The site on this bacterial endoribonuclease L-PSP/chorismate mutase-like domain-containing protein poses a mixed chemical problem: its mostly helical surface puts leucines alongside both acidic and basic side chains. A binder, here a nanobody, has to cover the greasy parts without stranding the charges.

Target sequence: MAGHVPIYLGLVGRDLSVREGYDAARAACLSGLAAARVYLGSLDRIRAIAKLAVSLATPADFQEHPKVADGASELLLNLFGADLVPPRIVLGVSSIPLGMPVEVELVFEIEA

Starting nanobody: EVQVVESGGGLVQPGGSLRLSCAASGFSAGARRILMAWYRQAPGNQHERVAIITEEGIPVYRDSVKGRFTISRDNAKNTGYLQMNSLKSEDTAVYYCATNQPTFSLRGRKFDYWGQGTQVTVSS

Predicted starting complex, target first:
């Protein structure tokens, strides 16, 4: 696990604001990119982002999932451009391991 | 207020190296959610992004500079760097450092703050 980052815990929309959720999604996306960088040696071989999935731990009545997921999407847009960032899957879930508010899954297309 | 100043440009032979620096000042939030990027513009051309680095130090490079250029940053000093190795004549351009305002979102990938540029000339 790379270094220490701000710790976000609990449900988005109850324990955390939408803004804090956005920041948590951005941080989760950075962690995914860092993991890819460790595995690949660099991000230079990434040709495209094949999948972006964002899971949010939320109360049942939460309605702002897209604003939270924007933390991941906007980071990827800034880094890779619109042509390389896919439509996303965004879901509310009742819990995420360790009390985490957001989980981000990335799948990359790699160039030889 | 927020100021961005580049330095380190110069004249170099093909195959040579230069290190550019980008000193940013006036940010109240430090390095949080601040992206730093290097752009370049040759005469008659549009700006093109050379490299970008996240606040966590994750870089992304333009294809033409991969393996030759290394972007880095020192968040404590709000300073970014571009190490340029194996320079080619096509790298000749004015290089600009750009940073975002520490805001909630960077819709449209606009950068709010730009330096004045530093000239890099690669010629034999």
């Amino acid at each position: 696990m790379a270094g220490h980052v701000p710790i976000y815990l609990g449900l988005v929309g109850r324990d955390l604001s939408v803004r804090e959720g956005y920041d948590a999604a951005r941080a989760a996306c950075l962690s995914g990119l860092a993991a890819a960088r460790v595995y690949l040696g660099s991000l230079d071989r990434i040709r495209a982002i094949a999948k972006l999935a964002v899971s949010l731990a939320t109360p049942a009545d939460f309605q702002e999932h897209p604003k939270v997921a924007d933390g991941a999407s906007e980071l990827l847009l800034n880094l890779f451009g619109a042509d390389l960032v896919p439509p996303r899957i965004v879901l509310g879930v009742s819990s995420i391991p360790l009390g985490m508010p957001v989980e981000v899954e990335l799948v990359f297309e790699i160039e030889a | 207020e927020v100021q961005v100043v580049e330095s380190g440009g110069g004249l170099v032979q093909p195959g040579g190296s230069l290190r550019l620096s980008c000193a940013a000042s006036g940010f109240s939030a430090g390095a949080r959610r601040i992206l730093m990027a290097w752009y370049r513009q040759a005469p008659g051309n549009q700006h093109e992004r050379v490299a970008i680095i996240t606040e966590e130090g994750i870089p992304v490079y333009r294809d033409s500079v991969k393996g030759r250029f290394t972007i880095s940053r020192d968040n404590a000093k709000n300073t970014g760097y571009l190490q340029m190795n194996s320079l080619k004549s096509e790298d000749t351009a004015v290089y600009y450092c750009a940073t975002n305002q520490p805001t909630f979102s960077l819709r449209g990938r606009k950068f709010d703050y730009w330096g004045q540029g530093t000239q890099v000339t690669v010629s034999s």

All structures are models, and all binding effects are predicted from them rather than measured. Numbering is sequential along each chain, not by an antibody scheme. Each mutant is built on and compared with the reference, the best design so far.

## Mutant 1: S105G

Upon S105G, the complex is predicted to form more readily. In CDR3, serine hydrogen-bonds to target E74, whereas glycine makes no lasting contact, so the contacts don't explain the gain. Glycine may allow a more comfortable loop shape. This mutant becomes the reference.

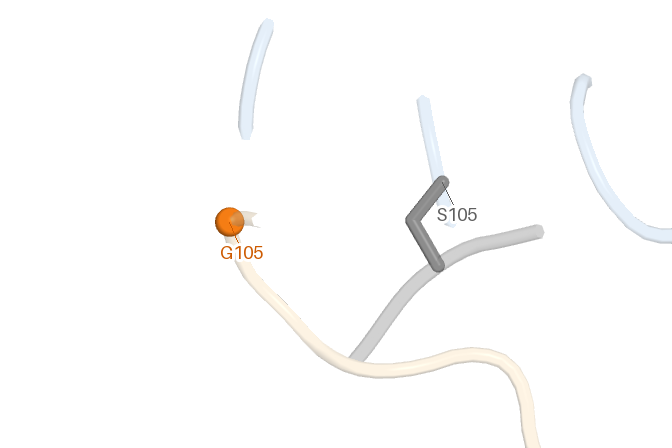
S105G with the old binder overlaid on the new pose; throughout the close-ups, old side chains are gray, new ones orange and any target residues blue. Each close-up shows one of several predicted models, with close polar atoms joined by dashes; the discussion ignores those that don't recur across predictions.

## Mutant 2: P102D+F104K

Following P102D+F104K, predicted binding is enhanced. In CDR3, P102 only grazes target Y22 and R26, while aspartate forms a salt bridge with target R19. K104 keeps phenylalanine's packing against target R19 and Y22, though not V18.

Binder R32 also gains a salt bridge to target D23, and binder G105 and R107 now reach target E74. The new charge pairs plausibly help, but neither mutation is tested alone. Both carry forward.

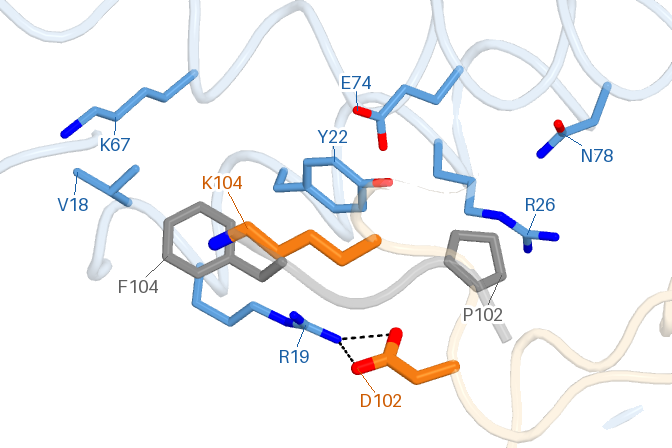
P102D+F104K, with target residues including V18, R19, Y22 and R26.

## Mutant 3: V60L+R109Y

V60L+R109Y presumably makes the binder far inferior to the reference in predicted binding. In CDR2, leucine adds target L43 to valine's contacts with L79 and F80. In CDR3, tyrosine meets target N78 where arginine has no steady partner.

However, binder T54 loses target L30, and the G57 backbone loses its hydrogen bond to target R37. The added bulk may displace CDR2.

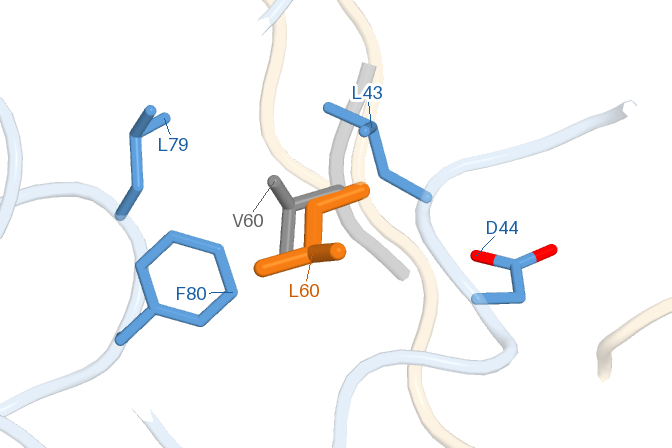
V60L beside target L43, D44, L79 and F80.

## Mutant 4: R33L+G57I

For R33L+G57I, modelled binding is greatly diminished. In CDR1, R33 pairs with target D23 and rests against R26; leucine does neither. I57 keeps the backbone bond to target R37, but binder R32, K104 and G105 each lose a contact. Removing a polar anchor is a plausible cause, though isoleucine could also strain CDR2.

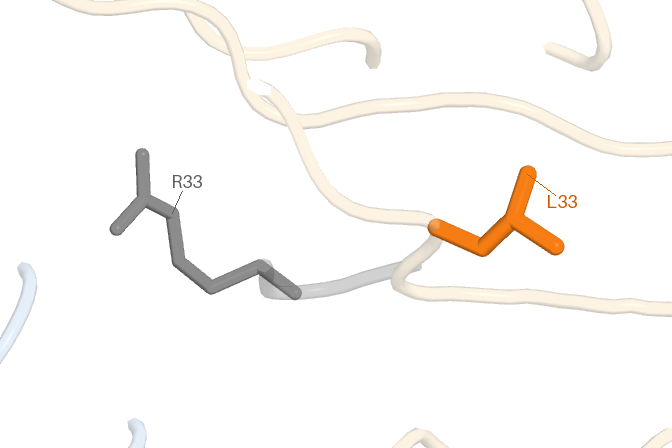
R33L, with the old binder overlaid on the new pose.

## Mutant 5: G105R

With G105R, the binder likely ranks below the reference in predicted affinity. By now the G105 backbone hydrogen-bonds to target E74. Arginine loses that bond without pairing with the acid, and binder R32 lets go of target D23. Since glycine also beats serine, backbone freedom or small size seems to matter here.

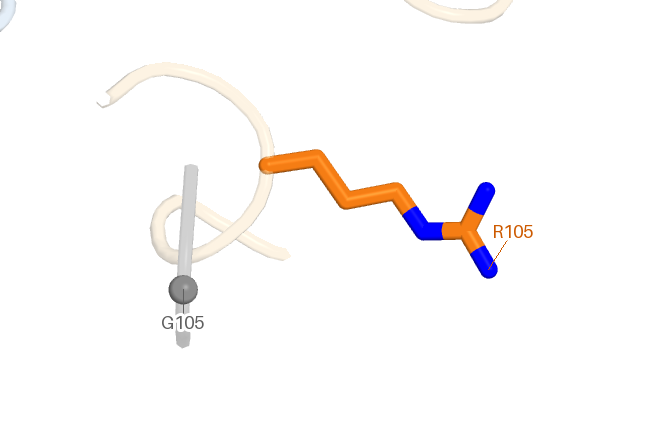
G105R, with the old binder superimposed on the new pose.

## Mutant 6: R33Y+K104F

Upon R33Y+K104F, the complex is expected to form about as readily. Tyrosine trades the salt bridge to target D23 for a hydrogen bond, packs against Y22, D23 and R26, and removes a positive charge near target R19. F104 covers target R19 and Y22 as lysine does, while binder T54 and I58 slip off target L30. Gains and losses may cancel, and the reference stays.

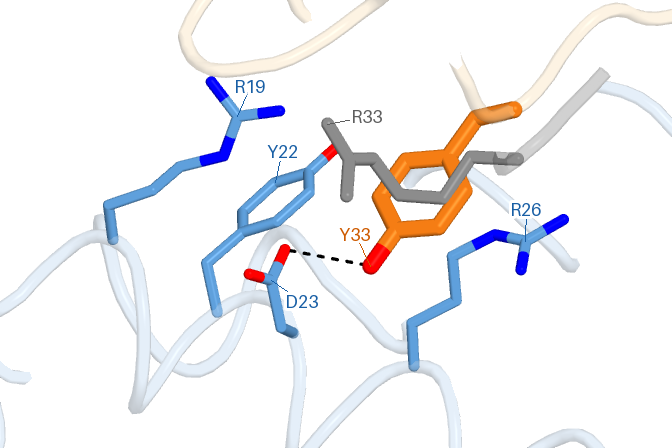
R33Y among target R19, Y22, D23 and R26.

## Mutant 7: R33N+R109D

Following R33N+R109D, computed binding is enhanced. Asparagine gives up the salt bridge to target D23, but hydrogen-bonds to target R26 and avoids the repulsion from R19. Position 109 has no steady contact either way. Binder E56 replaces E55 as the partner of target R26.

Shedding positive charge may suit this arginine-bearing surface, and either mutation could contribute. Both join the reference.

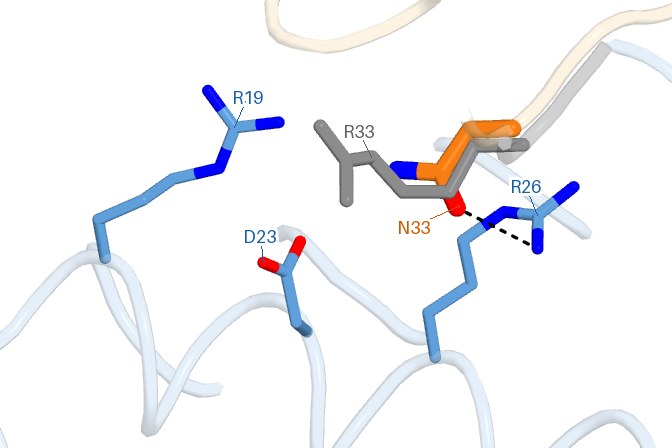
R33N near target R19, D23 and R26.

## Mutant 8: L35R

L35R is predicted to make the binder far inferior to the reference. Either side chain at this CDR1 position lies against target N78, but with arginine, CDR3 loses contacts to target Y22, E74 and N78. A longer, charged residue probably fits poorly and disturbs that loop.

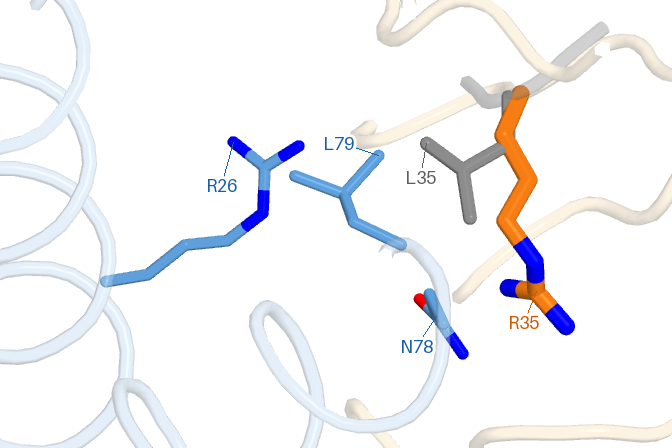
L35R with target R26, N78 and L79.

## Mutant 9: D102W

For D102W, predicted binding is diminished. Tryptophan packs against target R19 but cannot replace aspartate's salt bridge. With no other contacts changing, charge pairing appears more useful here than added surface.

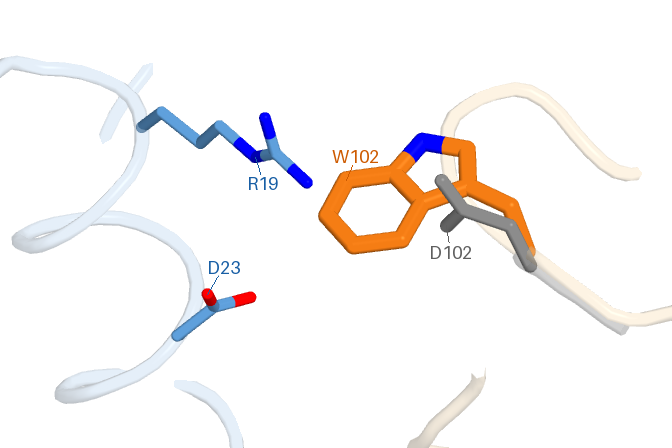
D102W beside target R19 and D23.

## Mutant 10: P59S

With P59S, the binder likely ranks above the reference in modelled binding. Proline leans on target R37, while serine only brushes L43. Next door, binder I58 regains its contact with target L30, so removing the rigid ring may let CDR2 settle better. P59S is kept.

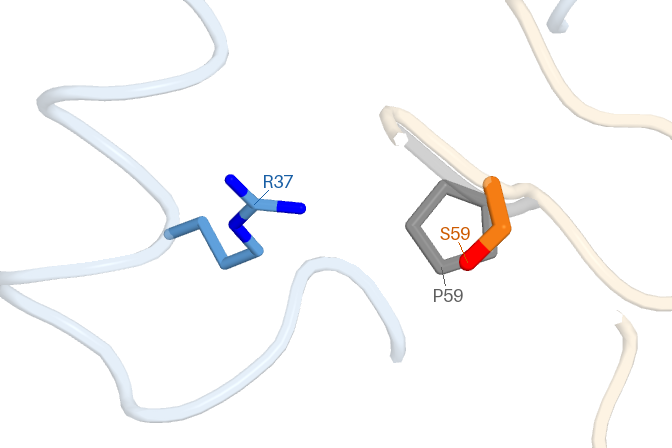
P59S next to target R37.

## Mutant 11: R32W+I58M

Upon R32W+I58M, the complex is predicted to form much less readily. Tryptophan exchanges the salt bridge with target D23 for packing against R19 and Y22. Methionine extends isoleucine's footprint on target L30, L33 and A34 to R37 and L43.

Meanwhile, hydrogen bonds from binder N33 to target D23 and binder G57 to target R37 disappear. Broader packing apparently cannot repay the polar losses, though the blame can't be apportioned.

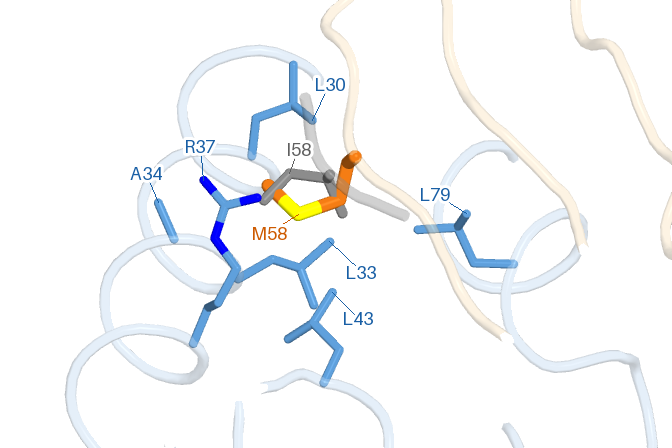
I58M among target L30, L33, A34, R37, L43 and L79.

## Mutant 12: R107Y

Following R107Y, predicted binding is essentially unaltered. In CDR3, arginine rests on target L77, whereas tyrosine just skims N78, and binder T54 loses target L79. These contacts seem to count for little. The reference keeps arginine.

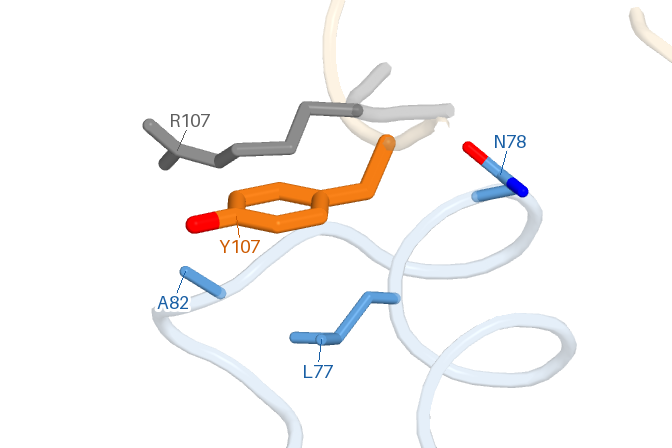
R107Y near target L77, N78 and A82.

## Mutant 13: K104V

K104V leaves the binder on par with the reference in computed binding. Valine still packs against target R19 and Y22, and the binder's G108 backbone gains a hydrogen bond to target N78. Lysine stays, but its charge looks dispensable.

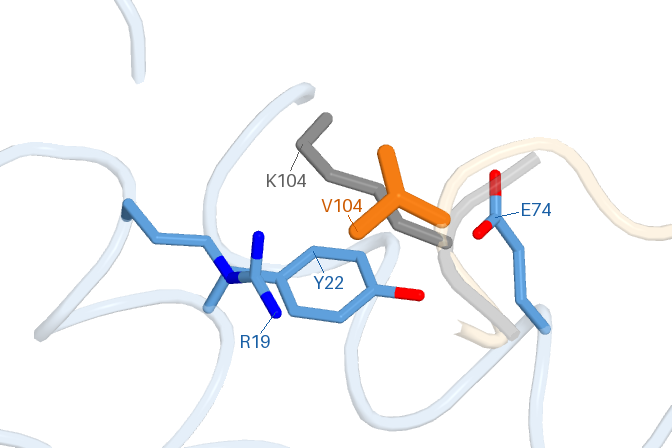
K104V with target R19, Y22 and E74.

## Mutant 14: G57A

For G57A, modelled binding is preserved. The bond to target R37 uses the backbone and survives the added methyl, while binder G108 again reaches target N78. Alanine appears tolerated but is not carried forward.

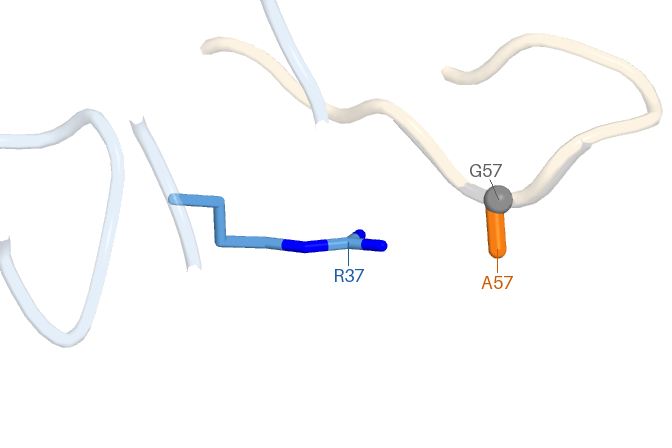
G57A beside target R37.

## Mutant 15: L106F

With L106F, the binder likely ranks alongside the reference in predicted affinity. Leucine in CDR3 hardly reaches target L77 and N78, while phenylalanine sits against N78. Lost contacts with target D23, L77 and L79 may offset that, and the reference is unchanged.

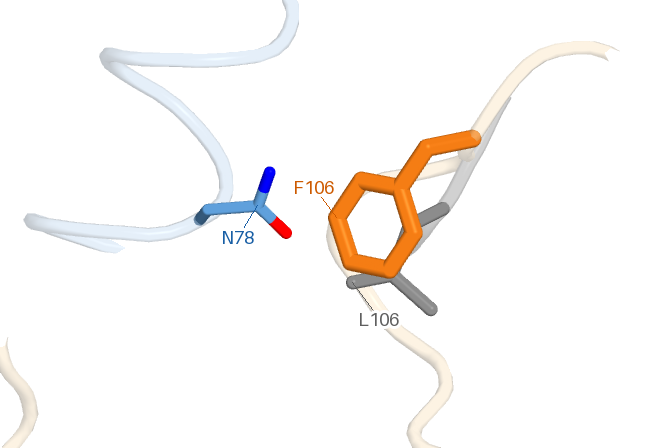
L106F next to target N78.

## Mutant 16: N33M+E56D

Upon N33M+E56D, the complex is expected to form far less readily. Methionine loses asparagine's hydrogen bonds to target D23 and R26. Aspartate, one carbon shorter than glutamate, drops the salt bridge to target R26 and most of the contact with L30.

Binder E55 takes over at target R26, but binder R32 loses target D23. The result echoes R33L+G57I, although either mutation could be responsible.

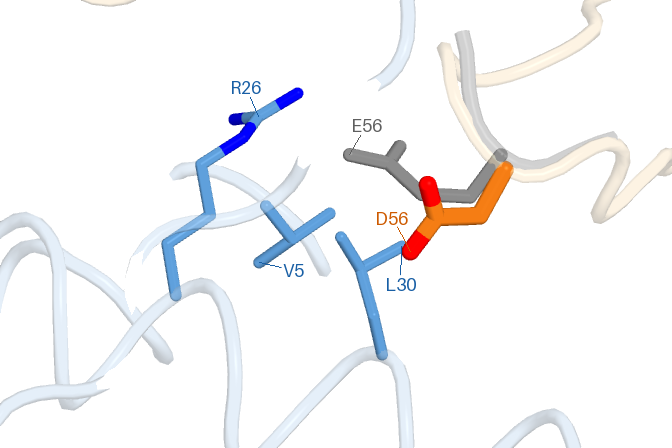
E56D with target V5, R26 and L30.

## What this target wants

The best design is mutant 10, carrying R33N+P59S+P102D+F104K+S105G+R109D. Its predicted binding is far better than the start's, and its interface is modelled with confidence.

Final sequence: EVQVVESGGGLVQPGGSLRLSCAASGFSAGARNILMAWYRQAPGNQHERVAIITEEGISVYRDSVKGRFTISRDNAKNTGYLQMNSLKSEDTAVYYCATNQDTKGLRGDKFDYWGQGTQVTVSS

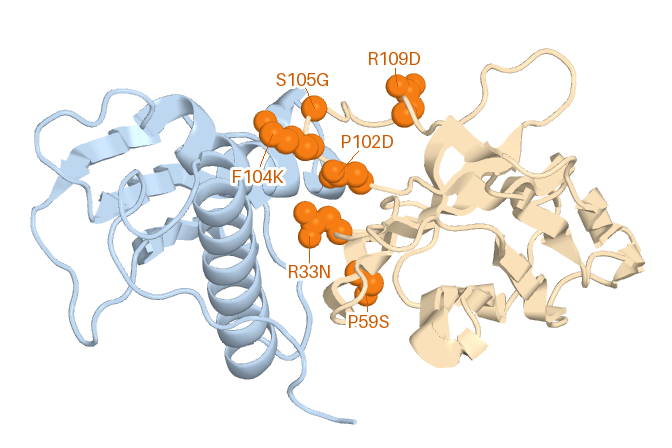
The final complex, with the target pale blue, the binder pale orange and side chains that differ from the start as orange spheres.

At the charged patch of target R19, D23 and R26, the predictions favor matched polar partners on the binder: aspartate at 102, arginine at 32, glutamate at 56 and a hydrogen-bonding residue such as asparagine at 33. Only 102 is tested alone.

Over target L30, L33, A34, L79 and F80, they favor the modest side chains of binder I52, T54, I58 and V60, with serine at 59 and a small residue at 57, whose backbone holds target R37. Framework R49 and K66 add hydrogen bonds to the target backbone. Binder position 35 does better with leucine and 105 with glycine, while 104, 106 and 107 tolerate the swaps tried.

The predictions argue against arginine at 35 or 105, against trading polar anchors for hydrophobic bulk, and against extra packing that costs neighboring hydrogen bonds.